Shaping a helical minibinder against a PIN domain protein

The binder covers a mostly helical surface of a putative nucleic acid-binding PIN domain protein from Cyclonatronaceae. This surface mixes hydrophobic side chains with arginines and a few acidic residues. All structures and binding effects here are inferred by computation, not observed in experiments.

Target: MAASSHPEKAPRLFLDTNILVDLLAERHPHFEPALSLMRQARSGNVRLCTSALSITTCWYLVSRQRDSATALDAIRAMTRFVEIIPVSERAVLQALQSVFSDFEDAVQYFAALEAGDTAFIITRNVRDFRKSVIPVCSARDYPEASQSR

Starting binder: NDDQLVRGLTVTAALEYADYAERAKTSEEYKGLAEEAKRAFLRFLNEALARGRFDIVELVERATS

The predicted pose of the binder on its target:
């Protein structure tokens, strides 16, 4: 069921880096909600996106634990279902001037803002995004949150 | 840990393979992509099985259902 500003489109959800890592590294208890979002993306019920910054972080984490070829396989598989949005100079400069306590979170936030049409930012650290004008929830809470106005 | 990473990688690769395999049934352009995804998926799956993580089979079936 579409929940975007266009009734026929599935809602776009911006995934912060930790959601992706929870999936790739099977980090419980967050793995199952992250997997559920991937399954929903595969069925067309949501559109997932993340920043280019998060992709390079995922590459680094897998590459360090395994090897570069494995990391590339992981990124290719994940990006089948997760769109990559750019991180522009403007987003970085806005993050530098922001009141976010975590710089990486700020960069992700401003990149998501610039891309537009984001129904929710999905993160484990909802409090870090308390100033967000985009709705924010955890992957675990998304099913309930998506039903509210 | 490394066991959880292998399992997460297996599930993620399984989703990619399942998607391309479905598309390849009706479009020739996806057959090469499905084969590449299959090789990655089977490599991870075989590694998980070699580690004695046989519950990975049920997880993959659930994830791709």
């Amino acid at each position: 069921m579409a929940a975007s500003s266009h009734p026929e489109k599935a809602p776009r959800l911006f995934l912060d880096t930790n959601i992706l890592v929870d999936l790739l590294a099977e980090r419980h208890p967050h793995f199952e909600p992250a997997l559920s979002l991937m399954r929903q993306a595969r069925s067309g019920n949501v559109r997932l996106c993340t920043s280019a910054l998060s992709i390079t972080t995922c590459w680094y984490l897998v590459s360090r634990q395994r090897d570069s070829a494995t990391a590339l396989d992981a990124i290719r598989a994940m990006t089948r279902f997760v769109e990559i949005i750019p991180v522009s100079e403007r987003a970085v400069l806005q993050a530098l001037q922001s009141v976010f306590s975590d710089f990486e979170d700020a960069v992700q936030y401003f990149a998501a803002l610039e891309a537009g049409d984001t129904a929710f930012i999905i993160t484990r650290n909802v409090r870090d995004f308390r100033k967000s004008v985009i709705p924010v929830c955890s992957a675990r809470d998304y099913p309930e949150a998506s039903q509210s106005r | 840990n490394d066991d959880q990473l292998v399992r997460g990688l297996t599930v993620t690769a399984a989703l990619e393979y399942a998607d391309y395999a479905e598309r390849a049934k009706t479009s020739e352009e996806y057959k090469g992509l499905a084969e590449e995804a299959k090789r990655a998926f089977l490599r991870f799956l075989n590694e998980a099985l070699a580690r004695g993580r046989f519950d990975i089979v049920e997880l993959v079936e659930r994830a791709t259902s």

The binder has three helices. Helix 1 runs across target Leu24, Phe31, Ala77 and Phe81, helix 2 faces target Arg66 to Asp73, and helix 3 ends near target Arg39. Each mutant is compared with the parent sequence, the best design so far. Mutations always refer to the binder.

Changing Gly8 to Val in helix 1 gives a mutant predicted to bind much more weakly. The glycine just grazes target Leu23, Leu24 and Glu26, and with valine no reliable complex emerges. A branched side chain probably has no room here.

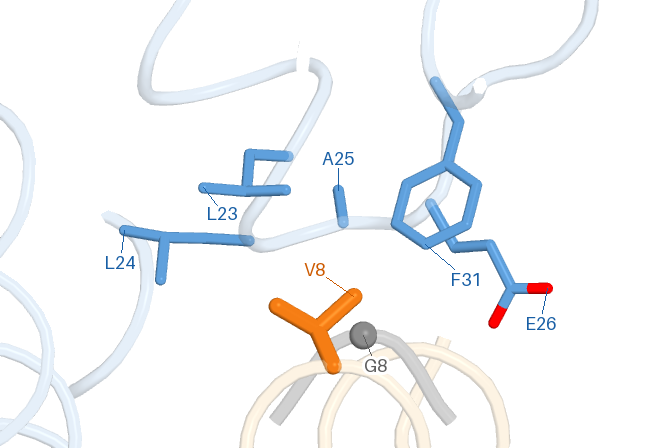
Gly8 to Val near target Leu23, Leu24, Glu26 and Phe31, with the old side chain gray, the new one orange and target residues blue. Each close-up shows one of several predicted models, with close polar atoms joined by dashes; some don't hold up in repeat predictions, and the text doesn't count them.

With Tyr20 to Leu, also in helix 1, binding is predicted to be tighter. Both residues rest against target Arg80, and binder Leu15 loses contact with target Met38, so the contacts do not explain the gain. Leucine's preference for helices may contribute. This mutant becomes the parent sequence.

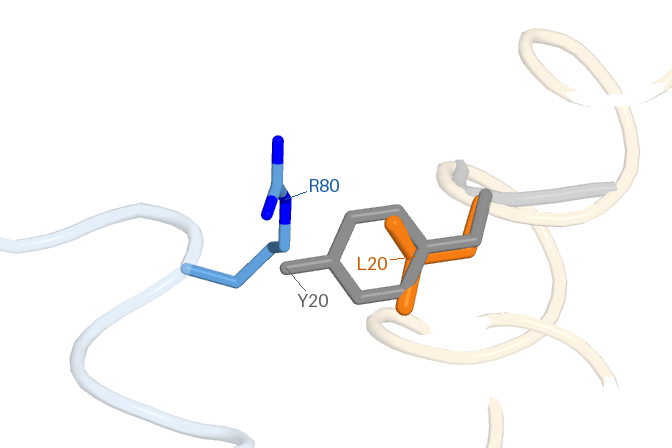
Tyr20 to Leu beside target Arg80.

The combination of Asp2 to Ile, Glu47 to Trp and Arg62 to Ala is predicted to bind more weakly. In the opening loop and helix 2, the two acids give up salt bridges to target Arg66 for packing against target Gln65 and Arg66, respectively. In helix 3, alanine loses the bridge to target Glu32. Packing seems a poor substitute for these charge pairs, though their separate values are unknown.

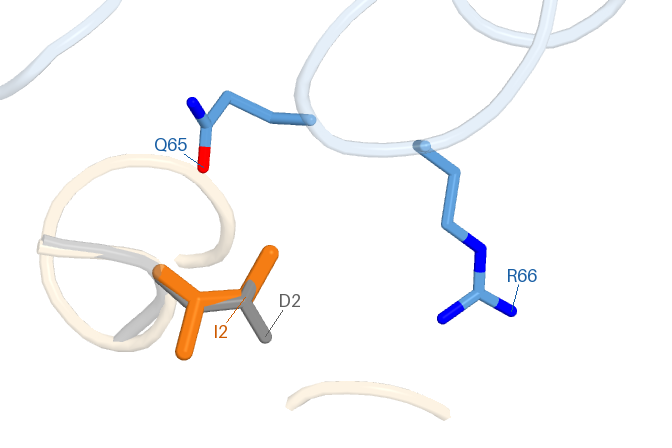
Asp2 to Ile beside target Gln65 and Arg66.

Arg23 to Asp, in helix 1, is predicted to weaken binding greatly. This is surprising, because a like-charge approach to target Arg80 becomes a salt bridge. Binder Asp2 loses its hydrogen bond to target Gln65, but that hardly explains so large a change.

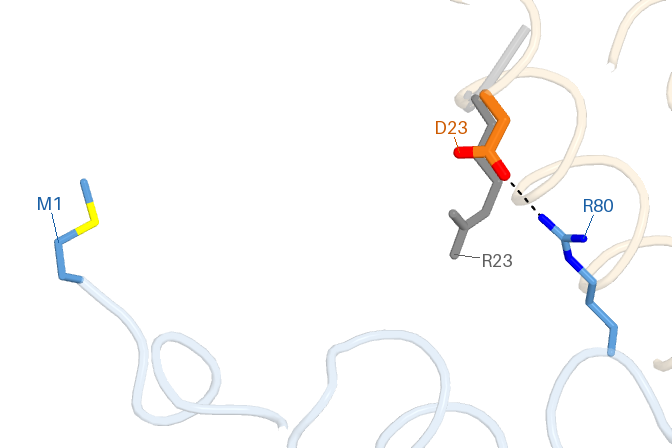
Arg23 to Asp with target Met1 and Arg80.

When helix 2 carries Ala37 to Gln, the mutant is predicted to bind far more weakly. Alanine only brushes target Arg76, while glutamine leaves the binder without a dependable placement. The longer side chain may crowd the interface or the binder's own helices.

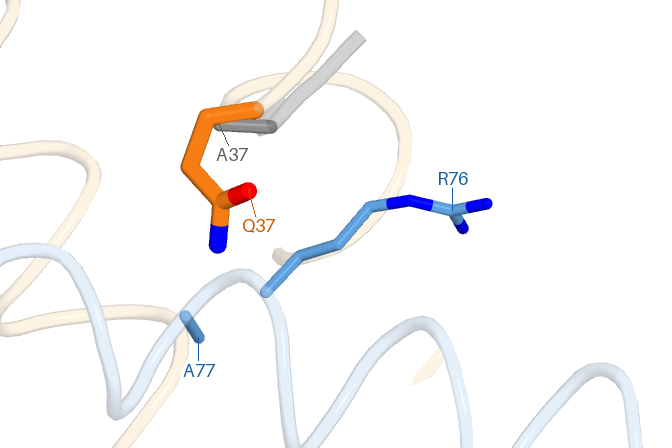
Ala37 to Gln near target Arg76 and Ala77.

Next door, Glu36 to Gly is predicted to bind more weakly. Neither residue holds a steady contact with the target. Glycine is flexible and may destabilize helix 2.

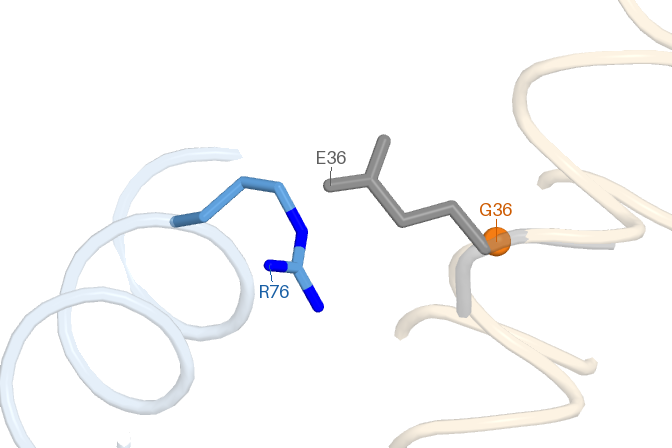
Glu36 to Gly with target Arg76.

Together, Gln4 to Gly, Leu9 to Ile and Ala13 to Leu are predicted to tighten binding. All lie in helix 1. Gly4 gives up a hydrogen bond to the backbone of target Glu26. Ile9 leaves target Val62, keeps target Ala74 and gains a backbone hydrogen bond with target Leu24. Where alanine scarcely reached target Ala77, Leu13 packs against both it and Asp73, and binder Leu15 regains target Met38. The helix plausibly sits more snugly, although no single mutation can take the credit. All three enter the parent sequence.

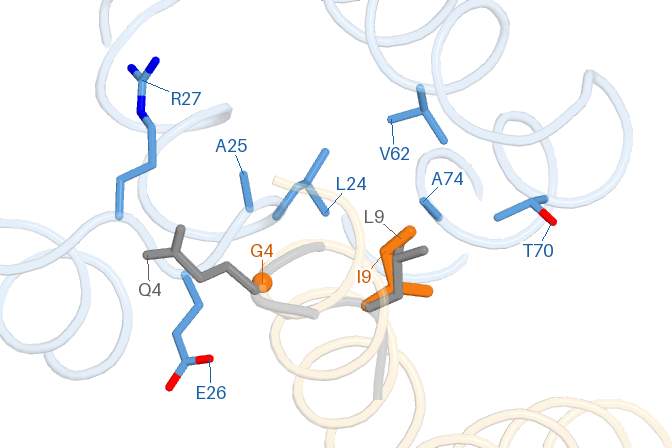
Leu9 to Ile and Gln4 to Gly near target Leu24, Glu26, Val62 and Ala74.

A mutant with Leu13 to Lys, Leu15 to His and Leu20 to Lys is predicted to bind much more weakly. These helix 1 leucines cover target Asp73, Ala77, Met38, Phe81 and Arg80, and without them no convincing complex forms in the model. Burying polar groups in their place is probably costly.

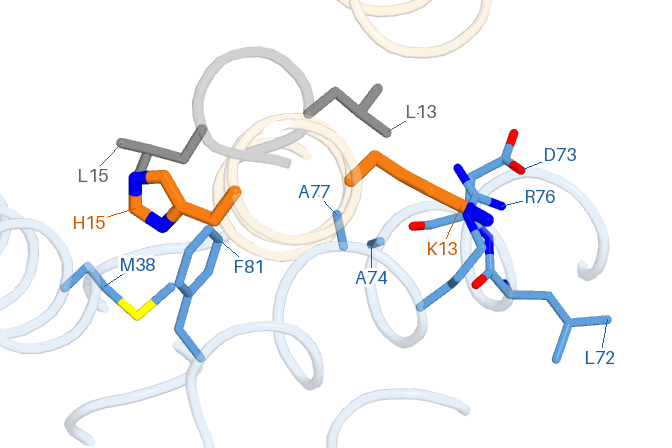
Leu15 to His and Leu13 to Lys, overlaid on the parent's pose, near target Met38, Asp73, Ala77 and Phe81.

For Tyr30 to Asp and Ala50 to Ser in helix 2, with Arg53 to Met in the following loop, the prediction is tighter binding. None of these positions steadily touches the target before or after, so any benefit is presumably indirect, through the binder's fold or overall charge. The parent sequence takes all three.

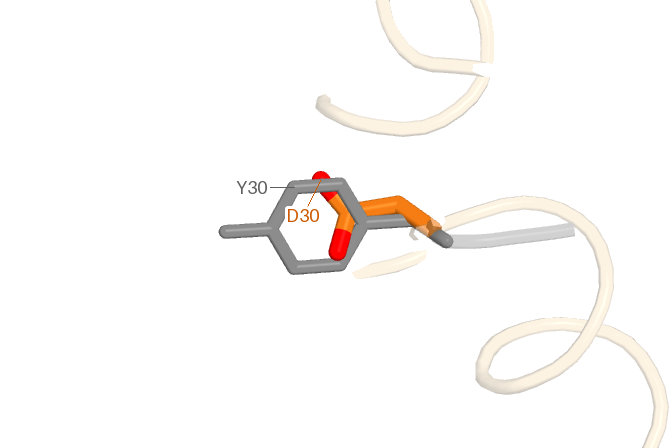
Tyr30 to Asp, with no target residue close enough to show.

Val11 to Phe, Glu16 to Asp and Glu22 to Gln, all in helix 1, are predicted to bind far more weakly as a set. Phe11 keeps target Phe31 but loses Leu35. The shorter Asp16 pairs with target Arg80 instead of Arg76, while position 22 stays out of contact. Binder Leu13 also loses its packing and Asp19 its salt bridge, suggesting a shifted helix.

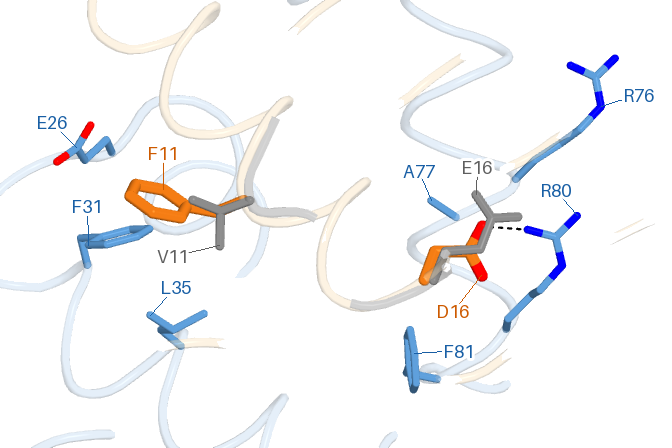
Glu16 to Asp and Val11 to Phe near target Phe31, Leu35, Arg76 and Arg80.

Combining Leu5 to Lys, Arg7 to Tyr and Arg43 to Lys is predicted to make binding much weaker. In helix 1, Lys5 loses target Ala25, and Tyr7 trades the salt bridge with target Glu26 for a hydrogen bond through the backbone. In helix 2, Lys43 no longer pairs with target Asp73. Binder Val11 also leaves target Phe31, so the start of helix 1 appears less well anchored.

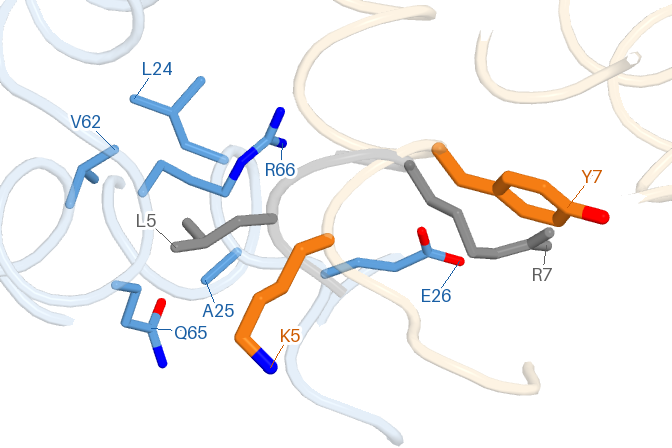
Leu5 to Lys and Arg7 to Tyr near target Ala25, Glu26 and Gln65.

The Gly8 to Ser mutant is predicted to bind far more weakly. Serine adds hydrogen bonds to the backbone of target Leu23 and Leu24, and packs against Leu24, Glu26 and Phe31. However, binder Leu5, Ile9 and Val11 each lose a contact. Taken with the valine result, this suggests that even a small side chain disrupts the close approach of helix 1.

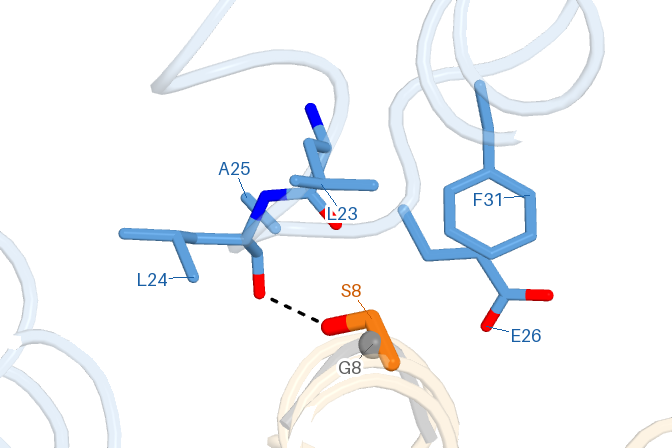
Gly8 to Ser among target Leu23, Leu24, Glu26 and Phe31.

With Arg43 to Ala alone, predicted binding is essentially unchanged. The salt bridge to target Asp73 disappears, as does the contact of binder Leu13 with target Ala77. The bridge seems dispensable, which points toward positions 5 and 7 in the earlier mutant containing Lys43. The parent sequence keeps arginine.

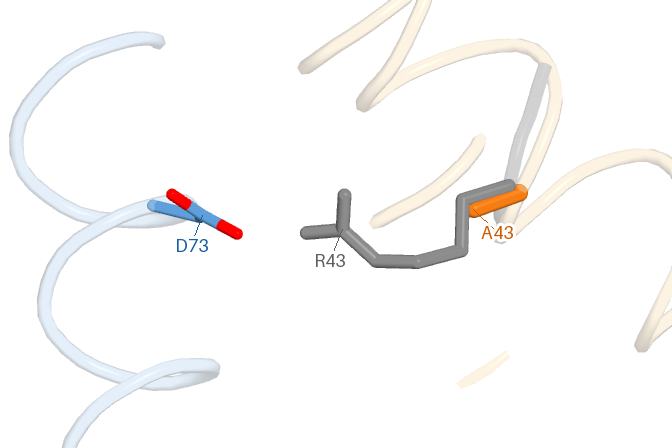
Arg43 to Ala beside target Asp73.

Changing Glu16 to Phe yields a binder predicted to bind more weakly. The ring still lies against target Ala77 and Arg80 but cannot form glutamate's salt bridge with Arg76. That lost charge pair is a likely cause.

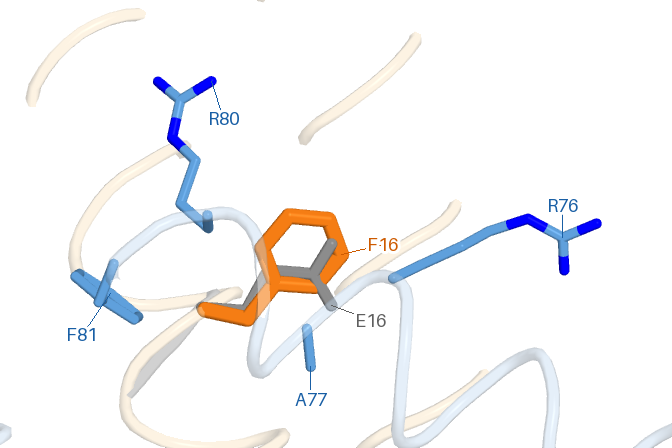
Glu16 to Phe near target Arg76, Ala77 and Arg80.

Leu15 to Val, Asp19 to Trp and Leu20 to Ala together are predicted to weaken binding sharply. Val15 retains target Phe81 but falls short of Met38. Trp19 replaces a salt bridge to target Arg80 with packing, and Ala20 no longer reaches that arginine. One large ring apparently cannot make up for two shortened side chains and a lost charge.

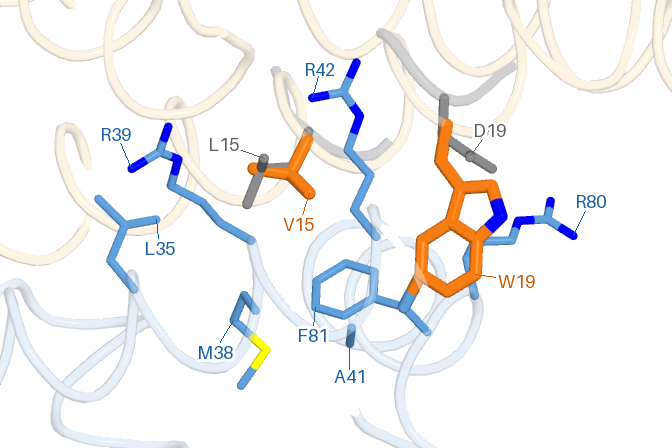
Leu15 to Val and Asp19 to Trp near target Met38, Arg80 and Phe81.

For Val11 to Leu, Glu16 to Lys and Ser65 to Asn, much weaker binding is predicted. Leu11, like phenylalanine, loses target Leu35. Lys16 removes the bridge to target Arg76 and puts a positive charge among arginines, which is probably unfavorable. At the binder's tail, Asn65 keeps only the backbone hydrogen bond to target Arg39.

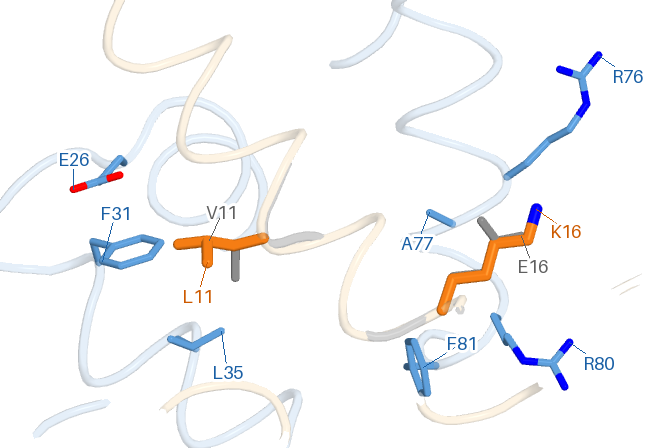
Glu16 to Lys and Val11 to Leu near target Phe31, Leu35, Arg76 and Arg80.

A mutant carrying Val11 to Ala, Asp19 to Asn and Phe44 to Tyr is predicted to bind about as tightly as the parent sequence. Ala11 loses most of valine's packing, and Asn19 loses the bridge to target Arg80, which binder Glu16 picks up. In helix 2, Tyr44 adds hydrogen bonds to target Thr70 and Asp73. Gains and losses may cancel, and these mutations are not carried forward.

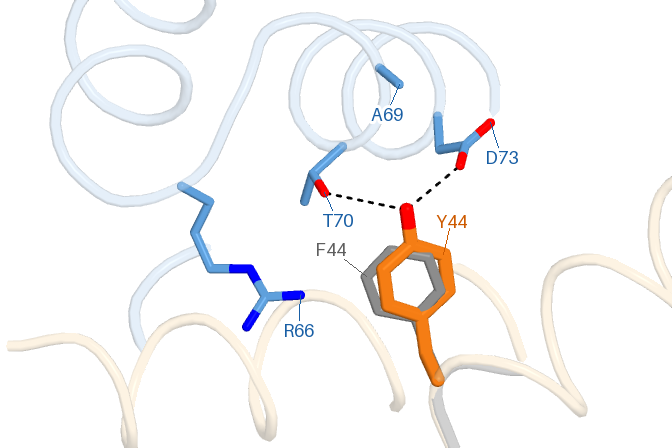
Phe44 to Tyr beside target Thr70 and Asp73.

With Asn1 to Asp, Glu16 to Ala and Ala63 to Val, the design is predicted to bind more weakly. Position 1 skims target Gln65 either way. In helix 3, Val63 adds packing against target Arg39, while binder Ser65 loses a hydrogen bond to it. Ala16 keeps only target Ala77, so the missing bridge to Arg76 is again a plausible cause.

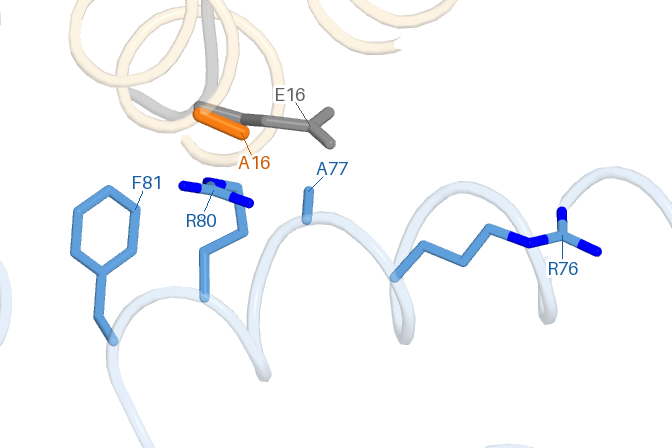
Glu16 to Ala near target Arg76, Ala77 and Arg80.

The best design overall carries Gln4 to Gly, Leu9 to Ile, Ala13 to Leu, Tyr20 to Leu, Tyr30 to Asp, Ala50 to Ser and Arg53 to Met. It is predicted to bind much more tightly than the starting binder, with a confidently modelled interface.

Final binder: NDDGLVRGITVTLALEYADLAERAKTSEEDKGLAEEAKRAFLRFLNEALSRGMFDIVELVERATS

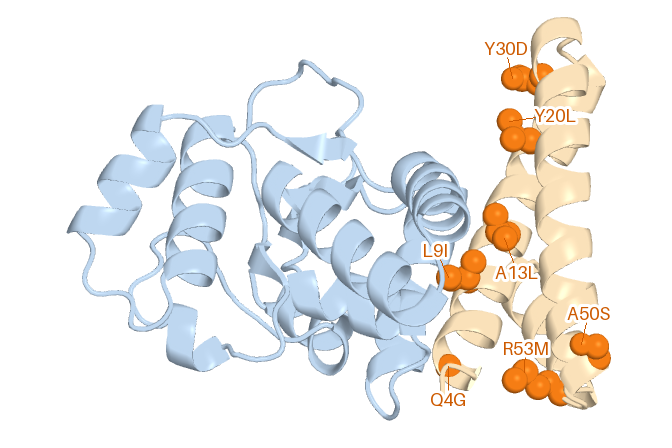
The final complex, with the target pale blue, the binder pale orange and side chains that differ from the start as orange spheres.

The predictions favor a binder whose first helix lies close against this target, with glycine at position 8 and aliphatic side chains at 5, 9, 11, 13, 15 and 20. Binder Thr12, never varied, sits among these against target Leu24, Ala77 and Met78. Position 16 favors glutamate, which reaches target Arg76. Evidence from combined mutations also supports keeping binder Arg7 by target Glu26, Asp2 and Glu47 by target Arg66, and Arg62 by target Glu32, whereas binder Arg43 appears optional.

The changes to avoid in the binder are a side chain at 8, glutamine at 37, glycine at 36 and aspartate at 23, and probably also residues larger than valine at 11 and polar replacements for the interface leucines. In these models, a new hydrogen bond or salt bridge is no guarantee of improvement, and preserving the fit of helix 1 seems to matter more.